# Side-chain requirements of a nanobody interface with CsbD

The site considered here on the general stress protein CsbD from Ohtaekwangia koreensis interleaves hydrophobic and charged side chains across helices and loops. A binder must cover the nonpolar surface without stranding the neighbouring charges away from water. All structures and binding effects described here come from computation, and none has been measured.

Target sequence: MLNNQESESKSLPKTWVDQKANLRKKFTVLRDPDLNYEESEKTEMISKLQAKLGLSDERLLSIMEGR

Starting nanobody (VHH): QVQLVESGGGLVQAGGSLRLSCAASGRTALILVMAWFRQAPGKEREFVAAVTRDGSTNYADSVKGRFTISRDNAKNTVFLQMNSLKPEDTAVYYCAARILLPEGYGPEYFDYWGQGTQVTVSS

In silico complex, binder last:
């Protein structure tokens, strides 16, 4: 039985949960604090992640998409 | 640093059509979602439609079947084709963009906003 509290649309984008899994698969050094964020601190988290791993915007996107 | 520039608003008769455009510039590579919101006088800003980088779309129930969102990733531009317009569609329409994927489509999830374009649908 589907939960009525979930989104009805199957076209919604994958969640950050999926993108975090792709990053952890690629970089086993990552810990939960590296990837979790409050919405107001999202850009700061992304900047710190990119600096830690040496990633460009394009490479970060590619990894998050599973490539 | 992302800038969003809307165009295409105006006055149109009920039953008519209008096409909105929003061009994004600046640091656009991590913009995974672009969306349209609208705000009528005395009401809260409400979600209209969103499109992800991979082309997936989502629509508010009030516009399904009448509005179509599309995206040109090469030009970092999003469009809203509005057909069968009704007076209740009268609002300021805002383009919005988000880095990363959202957990929802409330306005609090969007990082960059355009200045808005007025759409007025007359009887």

Numbering is sequential along each chain and follows no antibody scheme. Each variant is built from and compared with the baseline, the best design up to that point.

## CDR3 and CDR1 against the target helices

Variant 1 changes L to T at position 100 and D to N at position 111, both in CDR3, and comes out behind in the prediction. In the baseline, binder L100 lies against target W16, Y37, K42, I46 and M64, while binder D111 forms a salt bridge with target K42. The variant cannot be placed reliably. Reduced nonpolar surface, the missing charge or both may be responsible.

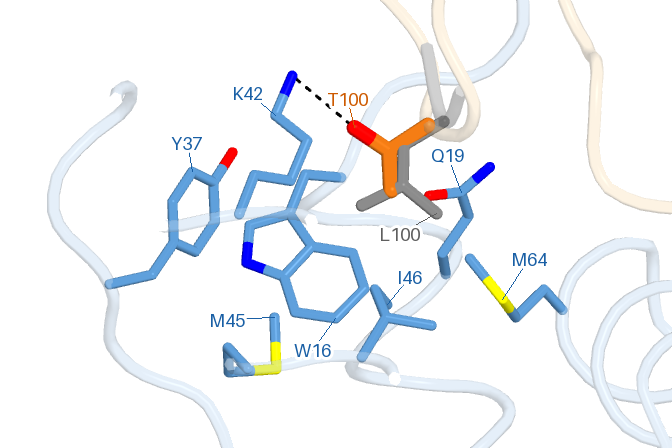
L to T at position 100 near target W16, Y37, K42 and I46, with the old side chain gray, the new one orange and target residues blue. Each close-up shows one of several predicted models, with close polar atoms joined by dashes; the text counts only contacts that most of the models share.

Variant 2 combines L to F at position 30, R to W at position 98 and D to Y at position 111, and the predicted effect is negative. Binder L30 in CDR1 ordinarily rests on target D57, L60 and L61, and binder R98 and D111 pair with target E39 and K42, respectively. The aromatic replacements add bulk and remove charges, but without a dependable model their effects remain unresolved.

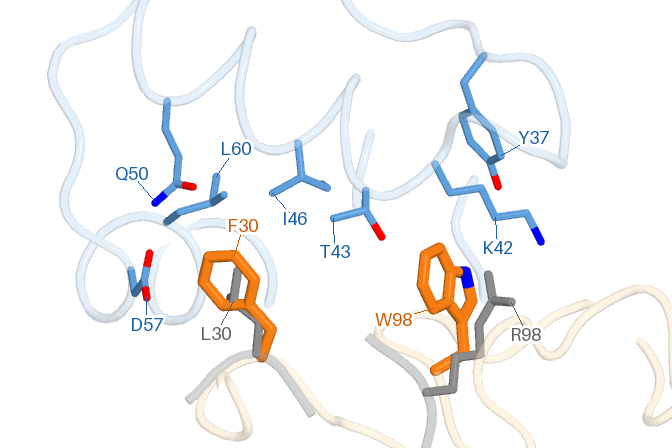
L to F at position 30 and R to W at position 98, with target Y37, K42, D57 and L60.

Variant 3, L to V at position 30, gives a predicted loss. No well-defined complex emerges. Valine is hydrophobic but shorter than leucine and branched nearer the backbone, so it plausibly cannot reach target L60 and L61 as well.

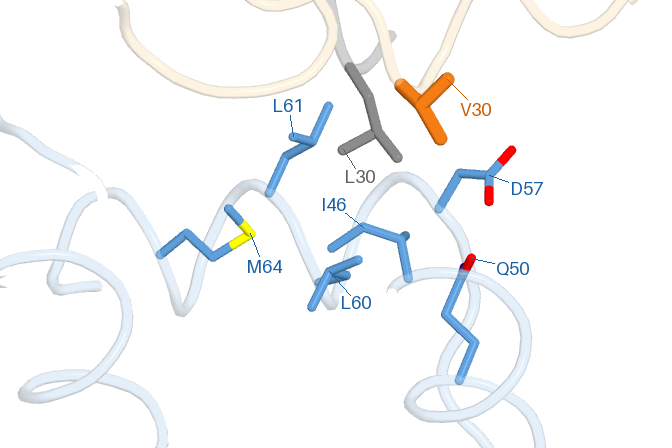
L to V at position 30, beside target D57, L60 and L61.

Variant 4 changes A to V at position 29 in CDR1 and comes out ahead in the prediction, becoming the baseline. Alanine touches only target E58, whereas valine also reaches D57 and L61. The wider packing apparently outweighs the loss of a hydrogen bond from the backbone of binder I99 to target K42.

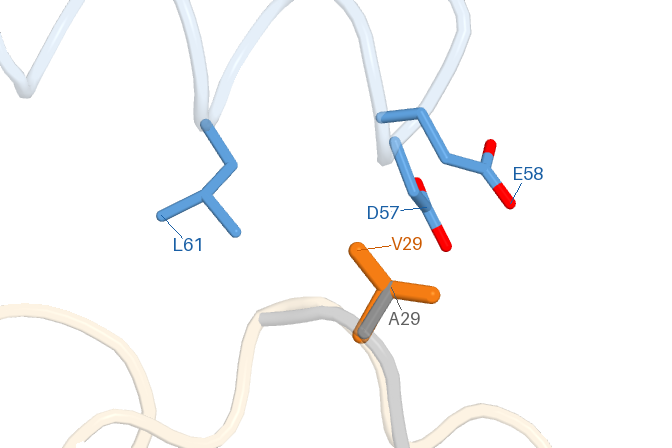
A to V at position 29, beside target D57, E58 and L61.

## Polar and charged contacts across the CDRs

Variant 5 carries R to S at position 27, V to A at position 29 and R to S at position 53, with a large predicted loss. In the baseline, binder R27 (CDR1) bonds to target Q50 and D57, and binder R53 (CDR2) meets target L61 and E65. Serine cannot reproduce the salt bridges to D57 and E65, and alanine offers less packing surface. The variant has no reliable placement, and no single mutation can be blamed.

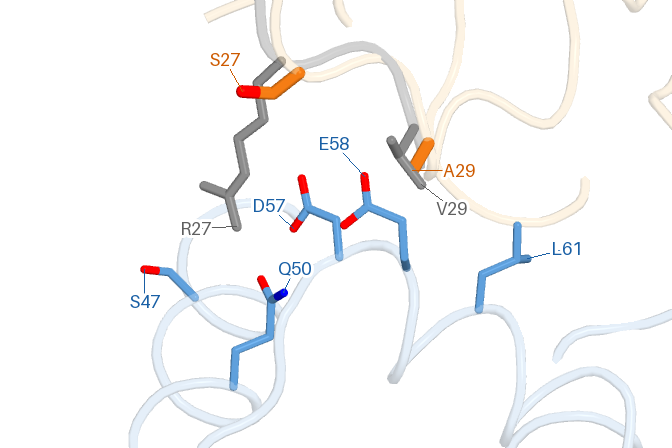
R to S at position 27 and V to A at position 29, with target Q50, D57, E58 and L61.

Variant 6 introduces L to Q at position 32, S to R at position 56 and R to D at position 98, and is predicted to be advantageous. In CDR1, Q32 hydrogen-bonds to target Q19, which leucine only grazes. In CDR2, where serine makes no lasting contact, R56 lies on target L12 and hydrogen-bonds to the backbone of target P13. In CDR3, D98 gives up arginine's bonds to target Y37 and E39 but turns a like-charge encounter with target K42 into a salt bridge.

Elsewhere, the backbones of binder L101 and Y109 gain hydrogen bonds to target W16 and K42, respectively, while CDR1 loses some packing. Individual contributions cannot be separated, and all three mutations enter the baseline.

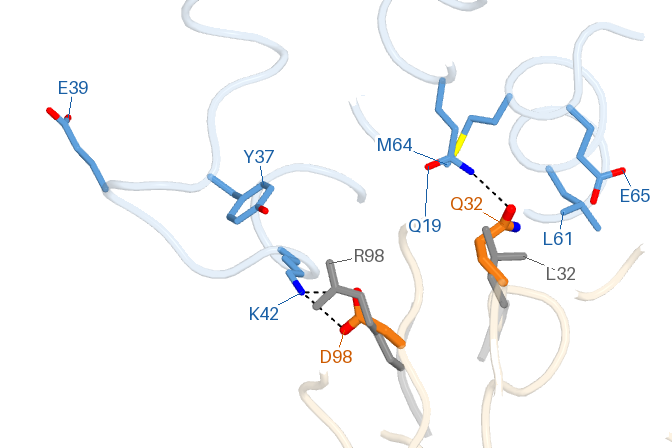
R to D at position 98 and L to Q at position 32, with target Q19, Y37, E39 and K42.

Variant 7, E to R at position 103 in CDR3, comes out far behind in the prediction. Glutamate rests on target T15, whereas arginine bonds to target Y37 and E39, close to the positive K42. CDR1 regains some packing, but binder R56 leaves target L12, and hydrogen bonds from binder L101 to target W16 and binder Y112 to target T43 disappear. The new salt bridge to E39 seems unable to offset the repulsion and these losses.

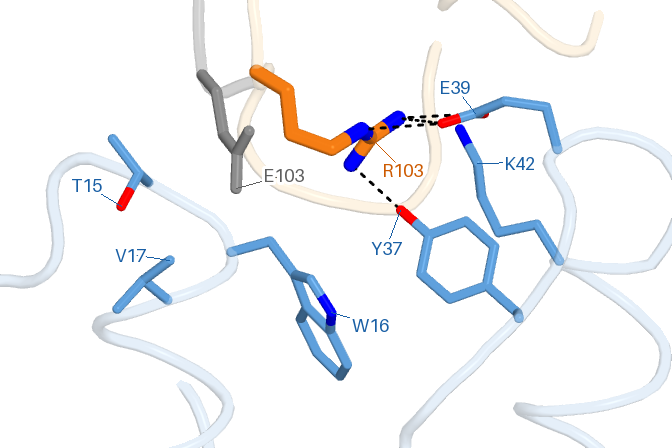
E to R at position 103, with target T15, Y37, E39 and K42.

## Packing by CDR1 and the tip of CDR3

Variant 8 changes Q to H at position 32, D to F at position 54 and L to D at position 101, and is predicted to be severely damaging. In the baseline, binder L101 covers target P13, K14, T15 and Q19, binder Q32 bonds to Q19, and D54 in CDR2 only brushes target L12. The variant's arrangement is uncertain. Burying a charge at position 101 is one plausible cost, though the other mutations may contribute.

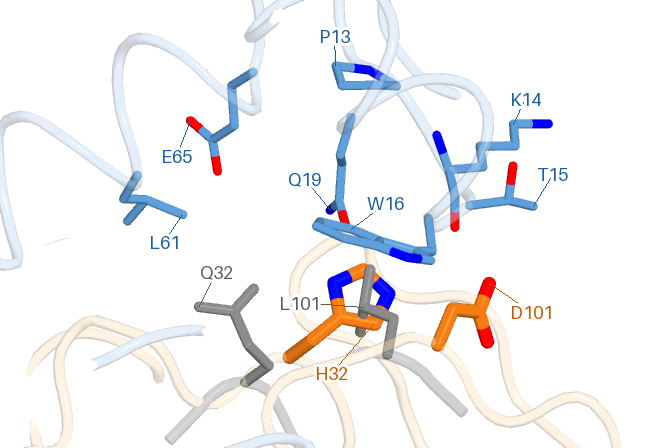
L to D at position 101 and Q to H at position 32, with target P13, K14, T15 and Q19.

For variant 9, V to A at position 29, the predicted effect is negative, and valine stays in the baseline. Valine sits against target D57 and E58, while alanine only skims D57 and L61. As in variant 4, the larger side chain appears to supply useful packing.

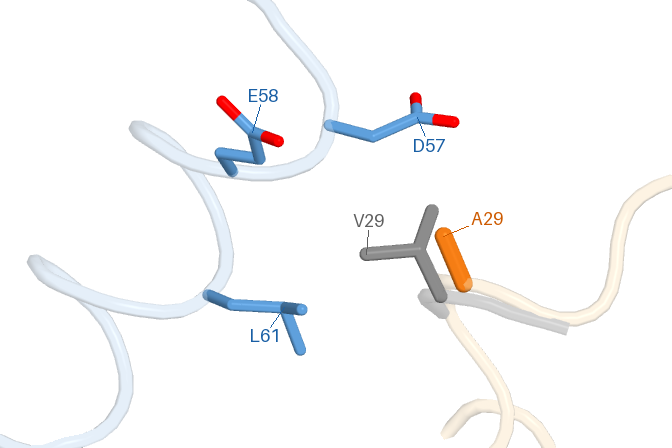
V to A at position 29, beside target D57, E58 and L61.

Variant 10, L to G at position 100, produces a large predicted loss. Glycine removes the side chain that fits against target W16, Y37 and K42, and no trustworthy complex is obtained. This single mutation shows that the prediction depends on binder L100, probably for hydrophobic packing, although glycine may also loosen the loop.

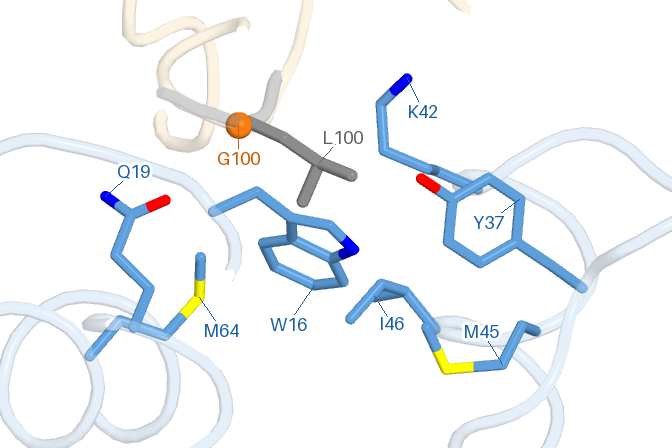
L to G at position 100, with target W16, Y37 and K42.

## Around target Q19 and K42

Variant 11 combines Q to K at position 32, R to K at position 53 and D to T at position 98, and falls far behind in the prediction. In the baseline, these binder positions meet target Q19, L61 and K42, respectively. Lysine brings a charge to the neutral Q19 contact, and threonine cannot form a salt bridge with K42. These explanations are tentative because the variant's position on the target is unresolved.

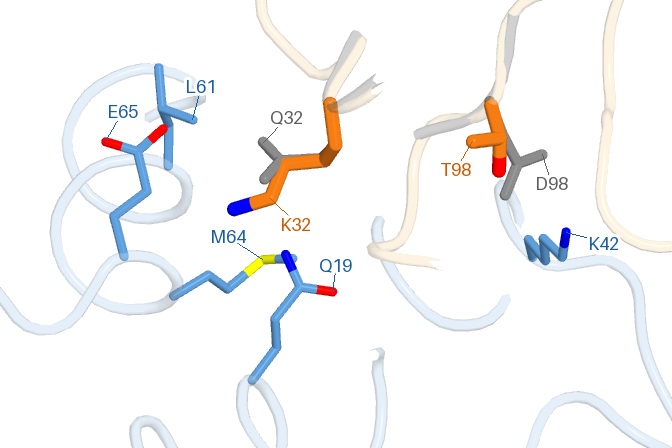
Q to K at position 32 and D to T at position 98, overlaid on the baseline pose near target Q19 and K42.

Variant 12 carries L to S at position 101, P to S at position 102 and D to Y at position 111, and its predicted effect is strongly negative. The mutations remove the leucine covering target P13 to T15, a proline that scarcely contacts the target but may stiffen CDR3, and a charge partner of target K42. Any of these could explain why no convincing binding mode is found.

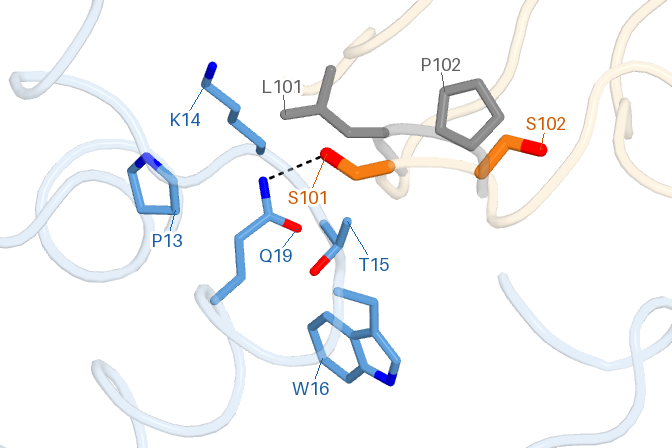
L to S at position 101 and P to S at position 102, with target P13, K14, T15, W16 and Q19.

## The target's D57 helix and P13–Q19 segment

Variant 13 changes R to Y at position 27 and V to A at position 29, giving a predicted gain, and both mutations enter the baseline. Arginine's hydrogen bond to target Q50 and salt bridge with target D57 give way to a tyrosine that both lies against D57 and hydrogen-bonds to it. Binder A29 touches target D57 but not E58. Binder L30 regains target L60 and L61, and binder E103 bonds to the backbone of target V17, while binder Y112 loses its bond to target T43. Because the alanine mutation alone is unfavorable in variant 9, the gain is reasonably assigned to tyrosine in this setting.

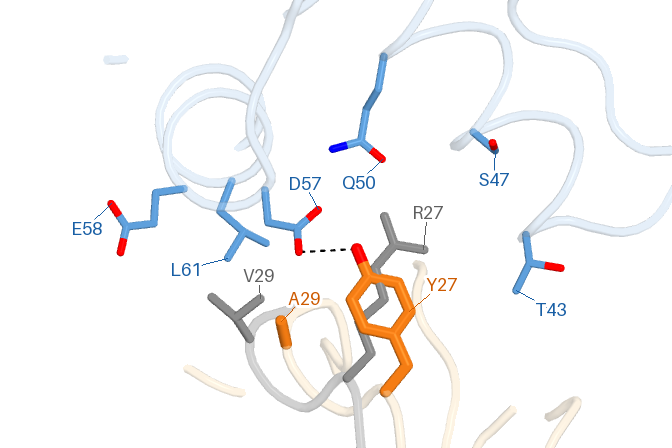
R to Y at position 27 and V to A at position 29, with target Q50, D57, E58 and L61.

Variant 14, L to V at position 101, is predicted to be highly damaging. The leucine spans target P13, K14, T15 and Q19, and its backbone hydrogen-bonds to target W16 and Q19. With valine, the complex cannot be modelled with confidence. Hydrophobicity alone thus seems insufficient, and leucine's reach and shape may be needed to seat the loop.

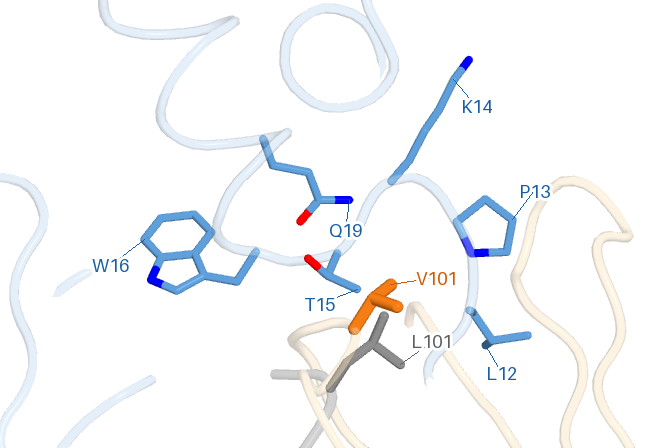
L to V at position 101, with target P13, K14, T15, W16 and Q19.

Variant 15 introduces Y to P at position 27, L to E at position 100 and D to I at position 111, with a large predicted loss. Proline cannot supply tyrosine's hydrogen bond to target D57, glutamate would put a charge against target W16 and Y37, and isoleucine cannot pair with the charge of target K42. No reliable structure is available to distinguish these costs.

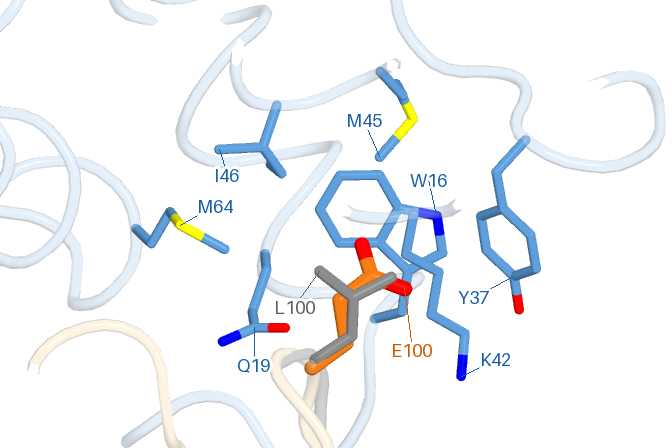
L to E at position 100, overlaid on the baseline pose near target W16, Y37 and K42.

Variant 16 combines A to V at position 29, L to M at position 30 and R to Q at position 53, and comes out far behind in the prediction. In the baseline, binder A29 and L30 lie along the target's D57 helix, and binder R53 only grazes target L61. The variant has no settled placement. Replacing L30 is a candidate cause, consistent with variant 3, but valine may suit a neighbouring Y27 poorly, and an effect at position 53 cannot be excluded.

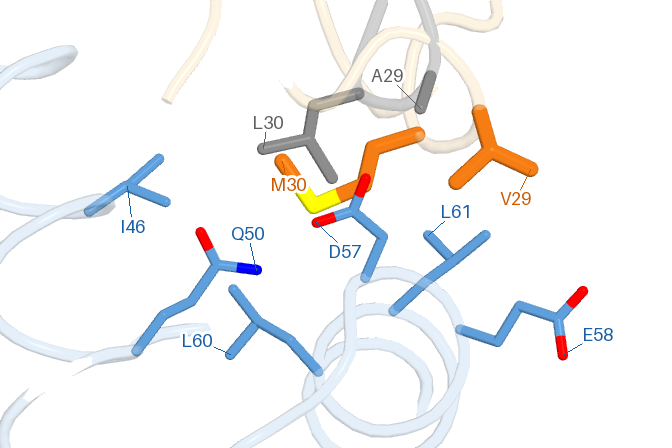
L to M at position 30 and A to V at position 29, with target D57, E58, L60 and L61.

For variant 17, Q to M at position 32, the predicted effect is strongly negative. Methionine is similar in size to glutamine but lacks the amide that hydrogen-bonds to target Q19, and no dependable complex results. This suggests that polar bonding matters more here than filling space.

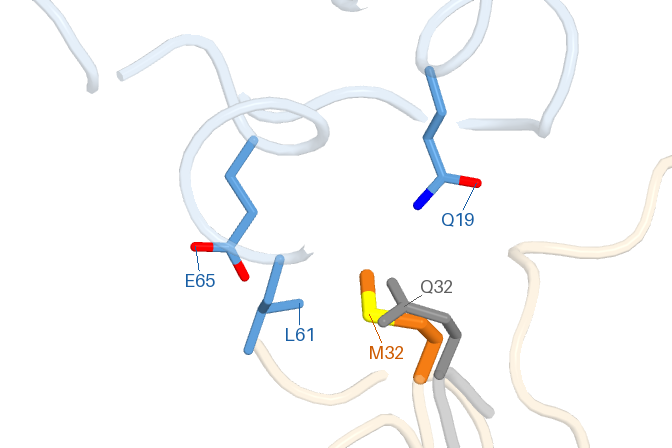
Q to M at position 32, with target Q19, L61 and E65.

## The interface as a whole

Variant 13 is the best design overall and comes out far ahead of the start in the prediction, with moderate confidence in its modelled interface. It retains R to Y at position 27, L to Q at position 32, S to R at position 56 and R to D at position 98.

Final sequence: QVQLVESGGGLVQAGGSLRLSCAASGYTALIQVMAWFRQAPGKEREFVAAVTRDGRTNYADSVKGRFTISRDNAKNTVFLQMNSLKPEDTAVYYCAADILLPEGYGPEYFDYWGQGTQVTVSS

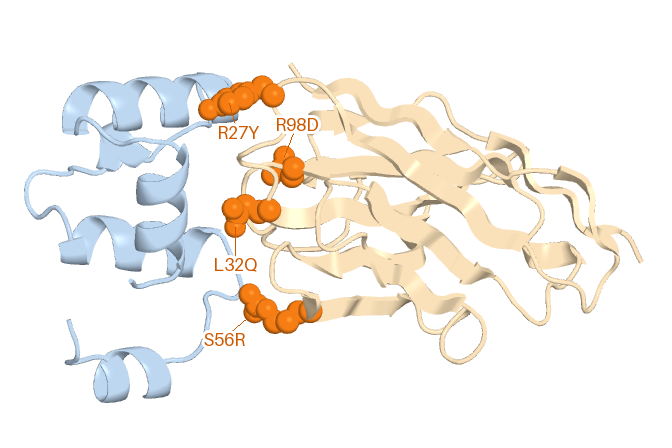
The final complex, with the target pale blue, the binder pale orange and side chains that differ from the start as orange spheres.

The predictions favor leucine at three binder positions: 30 against target L60 and L61, 100 against target W16, Y37 and K42, and 101 along the target's P13 to T15 loop. Around these, they favor a hydrogen-bonding amide at position 32 for target Q19 and tyrosine at position 27 for target D57. Acidic residues at positions 98 and 111 complement target K42, and arginine at position 56 reaches target L12 and P13, although support for these three comes only from combined mutations. At position 29, valine is preferred alongside binder R27, while alanine serves alongside Y27.

The predictions disfavor shortening the leucines, replacing the amide at position 32 with a nonpolar group, and exchanging glutamate for arginine at position 103, which brings a positive charge close to target K42.